Researcher: The target is a bacterial transposase IS116/IS110/IS902 C-terminal domain-containing protein.

Target sequence: MEQGRKEYIKEIIKYSKGFKEIKYLKTIPGIGQIQAAKITSQVIDPKRFADKYKYYSYCGLVRHKRISDGKEYGSRRIWGNRILKCVDKMAGLSALKGNSGLRKYYDYLRSKGISHDNAYNAVCRKIAAISLSVWRNSERYNDEIITGNLTK

Starting minibinder: HEDEEEEEFKEMLEELLDRLIRIARGIQAMMEEVMDEFDEIDDDDDDDDDDDDDDDEERFERKVEILEILNIIMNMHNDVIQMIIAVLKLLNQ

Backbone model:
């Protein structure tokens, strides 16, 4: 009890750590103070990831392909950081409720015949990639990054 | 005496801290259970080779319901965490 309490308080102090970049993370649609604090407390150093795909895997946002005789048979979910997966998935849902460039990206994918679930997961991965970018570069989110790539 | 009142106040804060920690750990466990349910829906999607629009929409609506619950749970967890931080500051004065 006393040792478990001490360890838990140590984890709580991580949330109180004053990351300057929380204010940049909060500019991402779907990411507020709570989500930003969880991202910073779980990642600590965003430069530890060589590229966005490494971060997707760390967040549990990718699946491994099942292969037999050189042919693909479905996929398996990657076990990643459960807290970050939860943050990214909820931020994705929250972003879809708004009218930001992330919602427009979702609608674009839907118009191309992409399923609800796959389009949603693409938004979640986009949020994860943007989180890493704004943190590393100390920059605010900008819709133009997303909407500038879309075809009308 | 002021000393007696201050000691009584600190004892009350220690009891509150213990209760808040128990609550926060319970919320964390609830979050993990709900996230496990969310992950099970993802696994079901991968096992089905014949995805039609009705099945996709129904699965997505189930995921949305779970995510709404997770959002409530995460907000509660953060509120309790902030209360714990506040109590720790008072105890460290």
């Amino acid at each position: 009890m006393e040792q478990g309490r001490k360890e838990y308080i140590k984890e709580i102090i991580k949330y109180s750590k004053g990351f300057k970049e929380i204010k940049y993370l909060k500019t991402i649609p779907g990411i507020g103070q709570i989500q930003a604090a969880k991202i910073t407390s779980q990642v600590i150093d965003p430069k530890r990831f060589a590229d966005k795909y490494k971060y997707y895997s760390y967040c549990g946002l990718v699946r491994h392909k099942r292969i037999s005789d050189g042919k693909e048979y479905g996929s398996r979910r990657i076990w990643g950081n459960r807290i970050l997966k939860c943050v990214d998935k909820m931020a994705g849902l929250s972003a879809l409720k708004g009218n930001s460039g992330l919602r427009k990206y979702y609608d674009y994918l839907r118009s191309k015949g992409i399923s609800h679930d796959n389009a949603y997961n693409a938004v979640c991965r986009k949020i994860a990639a943007i989180s890493l970018s704004v943190w590393r570069n100390s920059e605010r989110y900008n819709d133009e990054i997303i909407t500038g790539n879309l075809t009308k | 005496h002021e000393d007696e009142e201050e000691e009584e106040f600190k004892e009350m804060l220690e009891e509150l801290l213990d209760r808040l920690i128990r609550i926060a750990r319970g919320i964390q466990a609830m979050m993990e259970e709900v996230m496990d349910e969310f992950d099970e829906i993802d696994d079901d999607d991968d096992d089905d080779d014949d995805d039609d629009d009705d099945d996709d929409e129904e699965r997505f609506e189930r995921k949305v319901e779970i995510l709404e619950i997770l959002n409530i749970i995460m907000n509660m967890h953060n509120d309790v965490i902030q209360m714990i931080i506040a109590v720790l500051k008072l105890l460290n004065q």

Modeller: All structures and binding changes described here are computational predictions, not experimental observations.

Researcher: The first candidate is K63R/M74Q. Binder Lys63 forms a salt bridge with target Asp117, and binder Met74 lies against the target's Lys38, Cys86, Val87 and Met90. What happens?

Modeller: It comes out far behind the starting design in the prediction. No reliable bound arrangement emerges, so contacts cannot explain why. Glutamine may suit that largely nonpolar patch poorly, but either mutation could be responsible.

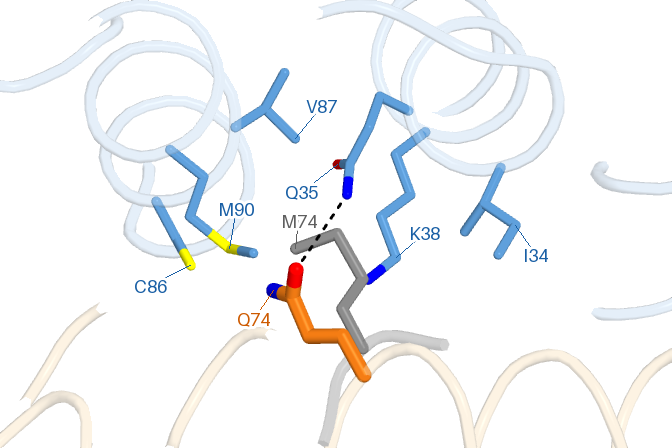
M74Q near target Lys38, Cys86, Val87 and Met90, with the old side chain gray, the new one orange and target residues blue. Each close-up shows one of several predicted models, with close polar atoms joined by dashes; the text goes by what most predictions agree on, which may be fewer bonds.

Researcher: What about D46S/M74E? Besides Met74, it replaces the binder's loop residue Asp46, which pairs with target Arg63.

Modeller: The prediction is about level, so the starting design remains the parent sequence. Ser46 only grazes target Gly74, while Glu74 keeps contact with target Met90 and forms a salt bridge with target Lys38. That charge pair, unavailable to glutamine, may offset the lost nonpolar contact.

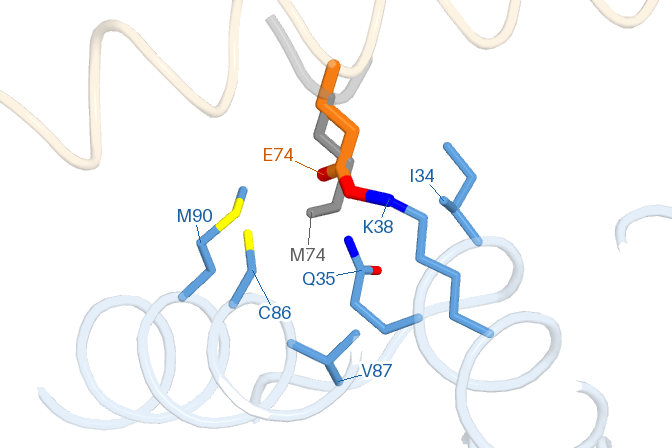
M74E beside target Lys38, Cys86, Val87 and Met90.

Researcher: In A24V/E57G, binder Ala24 starts against target Tyr8, and binder Glu57 against target His116. How does it fare?

Modeller: The calculation has no clear preference, and neither mutation is kept. Val24 still meets Tyr8, Gly57 hardly reaches His116, and binder Asp43 gains a salt bridge to target Arg63. The Glu57 side chain may contribute little.

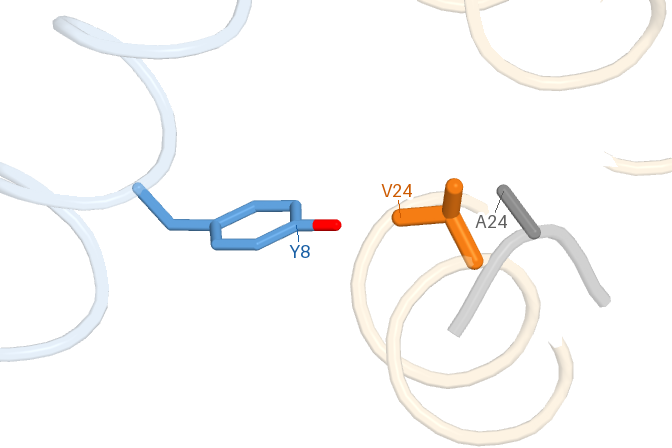
A24V next to target Tyr8.

Researcher: And L70R/I85V? On the binder's second helix, Leu70 touches target Cys86 and Ile85 touches target Ser16.

Modeller: This pair is predicted to destabilize the complex greatly, leaving no dependable placement for the binder. Pushing arginine's charge into a nonpolar contact is a plausible cause, though the shorter valine could contribute.

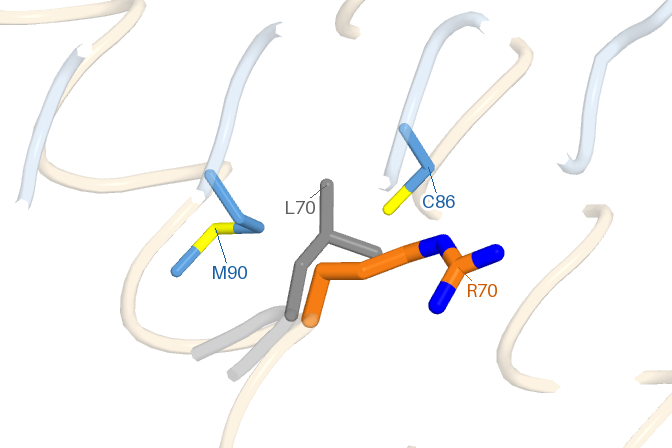
L70R with target Cys86 and Met90.

Researcher: How about D56M/F60Y? Binder Asp56 touches target Ser115 and His116, hydrogen-bonding to the latter's backbone. Binder Phe60 rests against target His116, Asp117 and Tyr120.

Modeller: It is disfavored by the calculation. Met56 finds no lasting partner, and Tyr60 retains only His116. Either the lost hydrogen bond or the reduced aromatic packing could account for that.

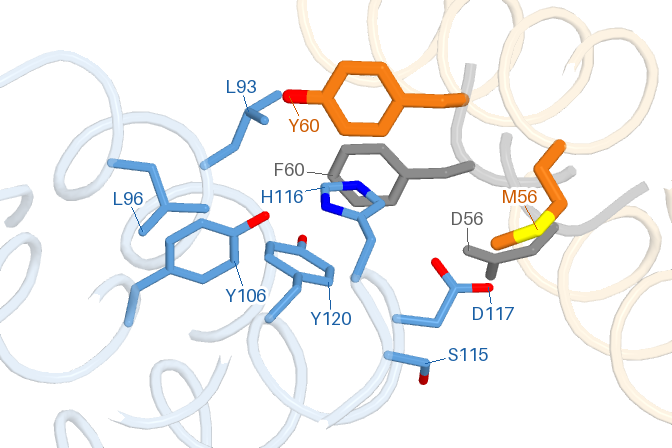
D56M/F60Y among target Ser115, His116, Asp117 and Tyr120.

Researcher: Next is R25Y/N78D. Binder Arg25 lies along target Tyr8, and binder Asn78 contacts target Ile34. What is the result?

Modeller: Predicted stability is essentially unchanged, so the parent sequence stays. Both contacts persist, Tyr25 hydrogen-bonds to the backbone of target Gly4, and Asp78 pairs with target Lys38. However, binder Met74 loses Lys38, so gains and losses may cancel.

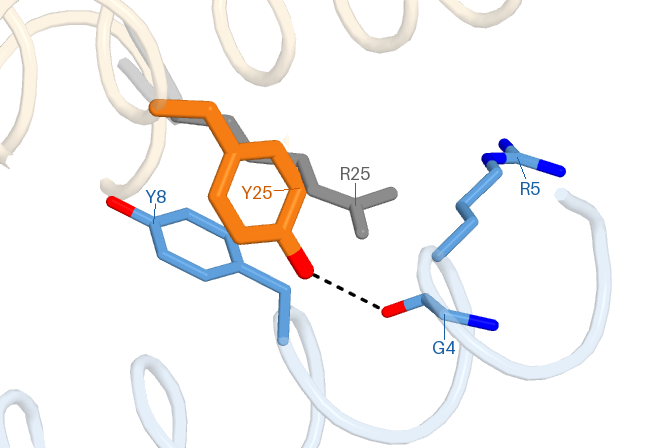
R25Y alongside target Gly4, Arg5 and Tyr8.

Researcher: What does E33D/N78F do? Binder Glu33 has no consistent target partner, while Asn78 has that Ile34 contact.

Modeller: It comes out ahead in the prediction and becomes the parent sequence. Asp33 remains unengaged, but Phe78 reaches target Tyr15, Ile34 and Ala37. A ring covering this hydrophobic patch is the likely benefit, although the mutations are not tested separately. Elsewhere, binder Phe60 gains target Leu93 and binder Leu67 gains target Met90, while binder Asp56 loses its contacts.

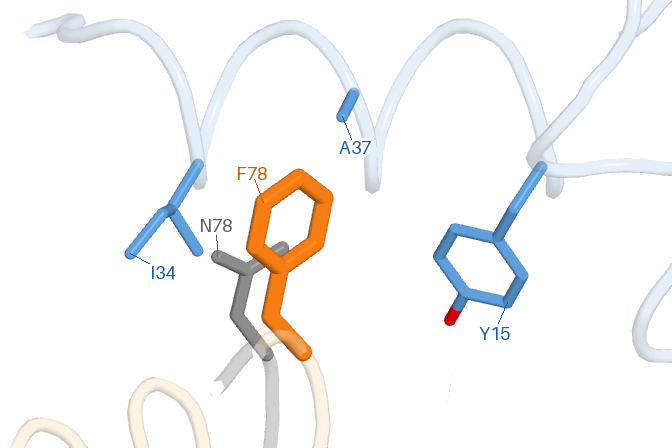
N78F with target Tyr15, Ile34 and Ala37.

Researcher: In this parent sequence, Asp36 forms a salt bridge with target Arg82, and Phe60 meets target Leu93, His116 and Tyr120. What about D36N/F60Y?

Modeller: That candidate is predicted to destabilize the complex. Asn36 trades the salt bridge for a hydrogen bond, and Tyr60 loses Tyr120. Both candidates containing F60Y lose that contact, suggesting the added hydroxyl fits poorly, but each carries another mutation too.

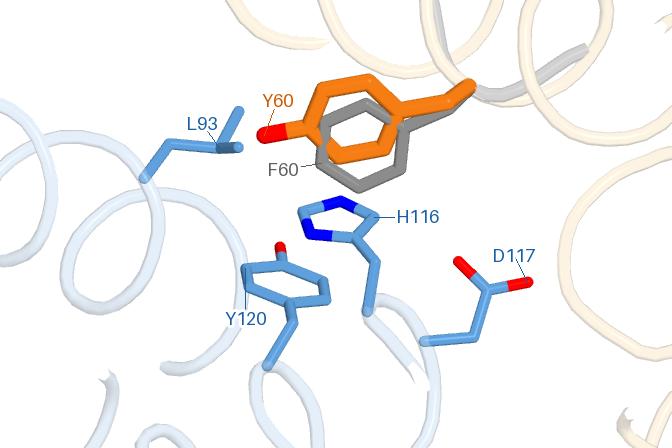
F60Y near target Leu93, His116 and Tyr120.

Researcher: Consider M31Y/L67Y. Binder Met31 just brushes target Lys38, while binder Leu67 sits against target Lys89, Met90 and Leu93. How does it compare?

Modeller: It is strongly disfavored by the calculation, which yields no trustworthy complex. Tyrosine may be too bulky or polar for Leu67's space, though a problem at binder position 31 is also possible.

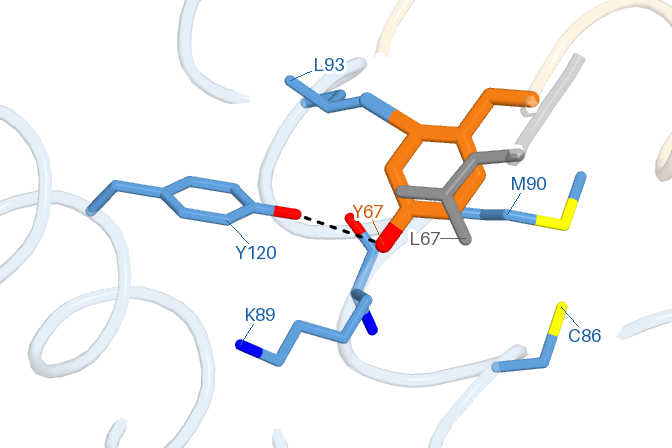
L67Y among target Lys89, Met90 and Leu93.

Researcher: And E14D/F78P? Binder Glu14 pairs with target Arg5, and binder Phe78 covers target Tyr15, Ile34 and Ala37.

Modeller: In the prediction, it comes out far behind. Asp14 preserves the salt bridge, whereas Pro78 keeps only Ile34, and binder His77 loses its hydrogen bond to target Lys38. Proline probably costs twice, removing the aromatic surface and disrupting the helix's backbone hydrogen bonding.

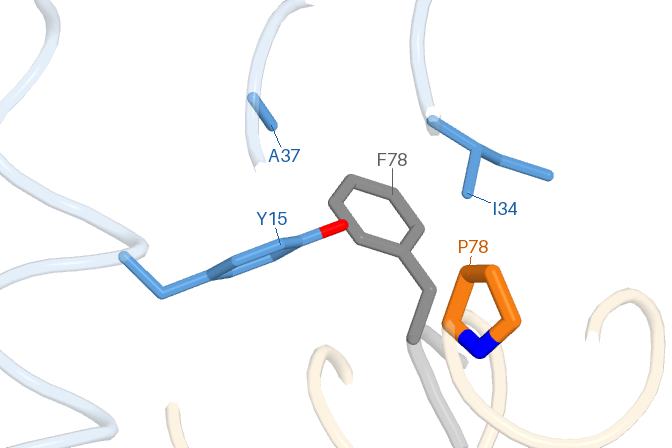
F78P beside target Tyr15, Ile34 and Ala37.

Researcher: A24D/N75S changes binder Ala24, against target Tyr8, and binder Asn75, against target Ile34. What follows?

Modeller: The calculation disfavors it. Asp24 stays against Tyr8 and adds a hydrogen bond to it, but Ser75 scarcely reaches Ile34. Binder Ile21 and Asn71 also lose target Ile9 and Met90, respectively. The new bond may not repay the lost packing and the cost of stripping water from aspartate.

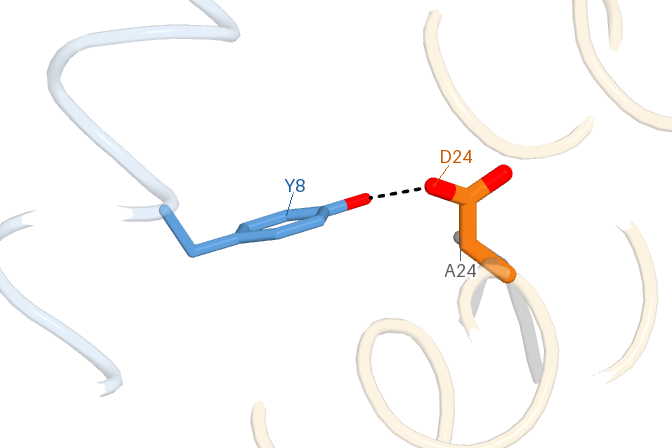
A24D next to target Tyr8.

Researcher: What about F38P/D46K? Binder Phe38 leans on target Lys89, and binder Asp46 now has no regular partner.

Modeller: Severe destabilization of the complex is predicted, with no credible binding geometry to inspect. Proline within the binder's first helix is the likelier culprit, although reversing the loop charge near a lysine- and arginine-rich target surface could also matter.

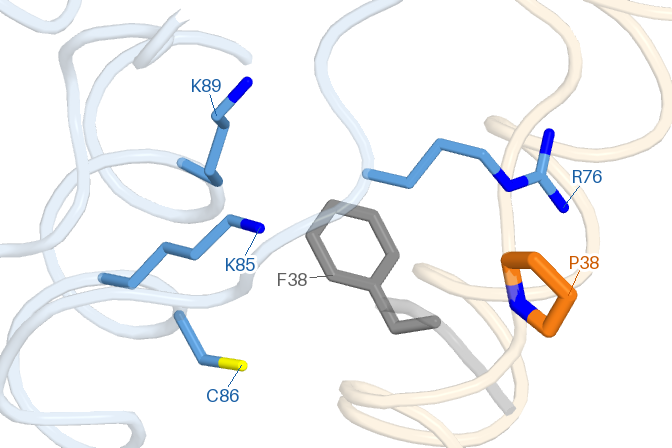
F38P laid onto the parent sequence's pose, near target Lys85, Cys86 and Lys89.

Researcher: For D39P/I84V, binder Asp39 touches target Ile78 and forms salt bridges with target Arg82 and Lys85. Binder Ile84 meets target Ile12. Where does this land?

Modeller: It comes out far behind in the prediction, and the binder's placement is uncertain. Proline cannot supply those salt bridges and may distort the helix. Valine's share of the loss is unknown.

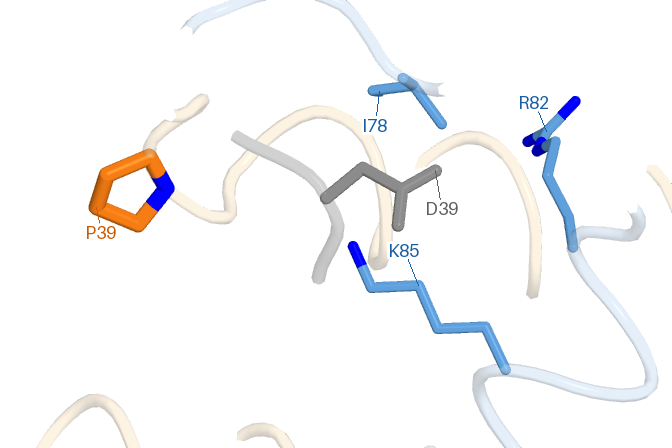
D39P overlaid on the parent sequence's pose, with target Ile78, Arg82 and Lys85.

Researcher: How does M31H/E68F fare? Binder Met31 and Glu68 make only glancing contact with target Lys38 and Lys97, respectively.

Modeller: It is predicted to stabilize the complex, and both mutations join the parent sequence. His31 settles against target Arg82 and Ile83, Phe68 has no persistent contact, and binder His77 gains a hydrogen bond to target Tyr8. Histidine's compact, polar ring may suit that mixed surface, but an indirect effect of Phe68 cannot be excluded.

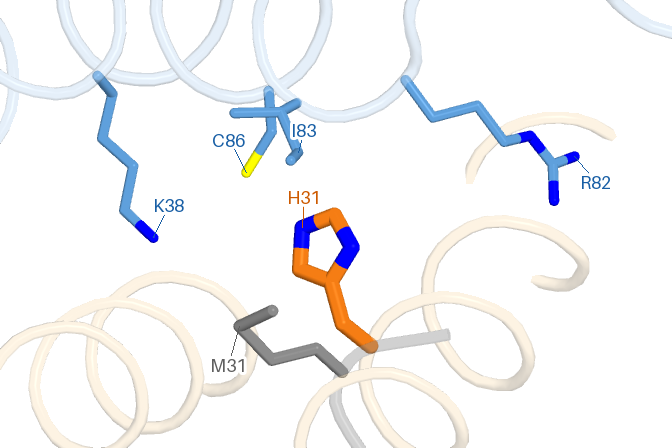
M31H among target Lys38, Arg82, Ile83 and Cys86.

Researcher: And E40D/H77K? Binder Glu40 has no sustained target contact, while binder His77 hydrogen-bonds to target Tyr8 and Lys38.

Modeller: The calculation heavily disfavors this candidate. Asp40 stays unengaged, and Lys77 loses both bonds, merely skimming Tyr8. Binder His31 also loses target Ile83. Those losses, plus a positive charge near target Lys38, probably outweigh the hydrogen bonds gained elsewhere.

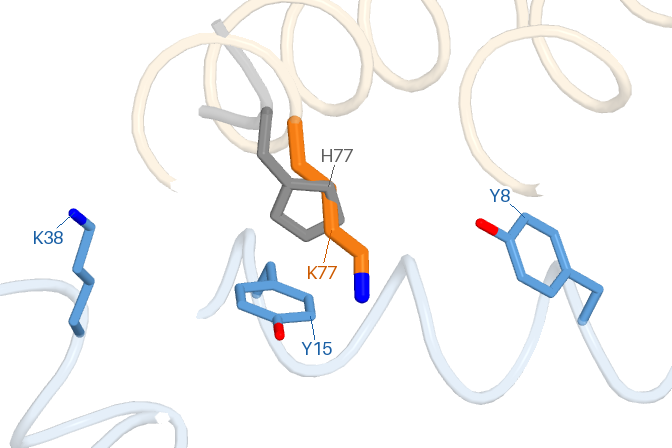
H77K with target Tyr8, Tyr15 and Lys38.

Researcher: Which design is best overall?

Modeller: The one carrying M31H/E33D/E68F/N78F. It comes out far ahead of the start in the prediction, with a confidently modelled interface.

Final sequence: HEDEEEEEFKEMLEELLDRLIRIARGIQAMHEDVMDEFDEIDDDDDDDDDDDDDDDEERFERKVEILFILNIIMNMHFDVIQMIIAVLKLLNQ

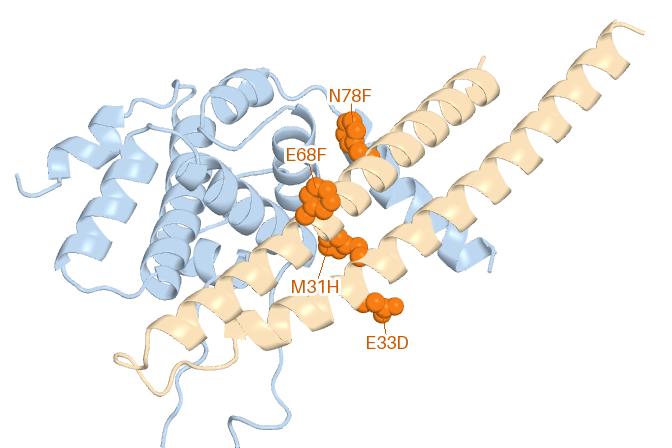
The whole final complex, with the target pale blue, the binder pale orange and the M31H/E33D/E68F/N78F side chains as orange spheres.

Researcher: What does this target want from a binder?

Modeller: The predictions favor hydrophobic side chains along the binder's second helix. Phe78 covers target Tyr15, Ile34 and Ala37, while Phe60, Leu67 and Leu70 line the target surface formed by Cys86, Met90, Leu93 and Tyr120. Binder isoleucines 81, 84 and 85 extend that packing to target Ile12, Tyr15 and Ser16.

Around these contacts, the favored design matches the target's positive charges with acids: binder Glu14 and Asp18 for target Arg5, and binder Glu32, Asp36, Asp39, Asp42 and Asp43 for target Arg82, Lys85 and Lys89. Histidine appears to suit binder position 31, against target Arg82 and Ile83, and position 77, which hydrogen-bonds to target Tyr8 and Lys38. Extra polar bonds do not guarantee a predicted gain.

The predictions argue against prolines in the binder's helices, tyrosine at its positions 60 or 67, aspartate at 24, and positive charge at 70 or 77. Because every candidate pairs two mutations, these individual preferences remain inferences.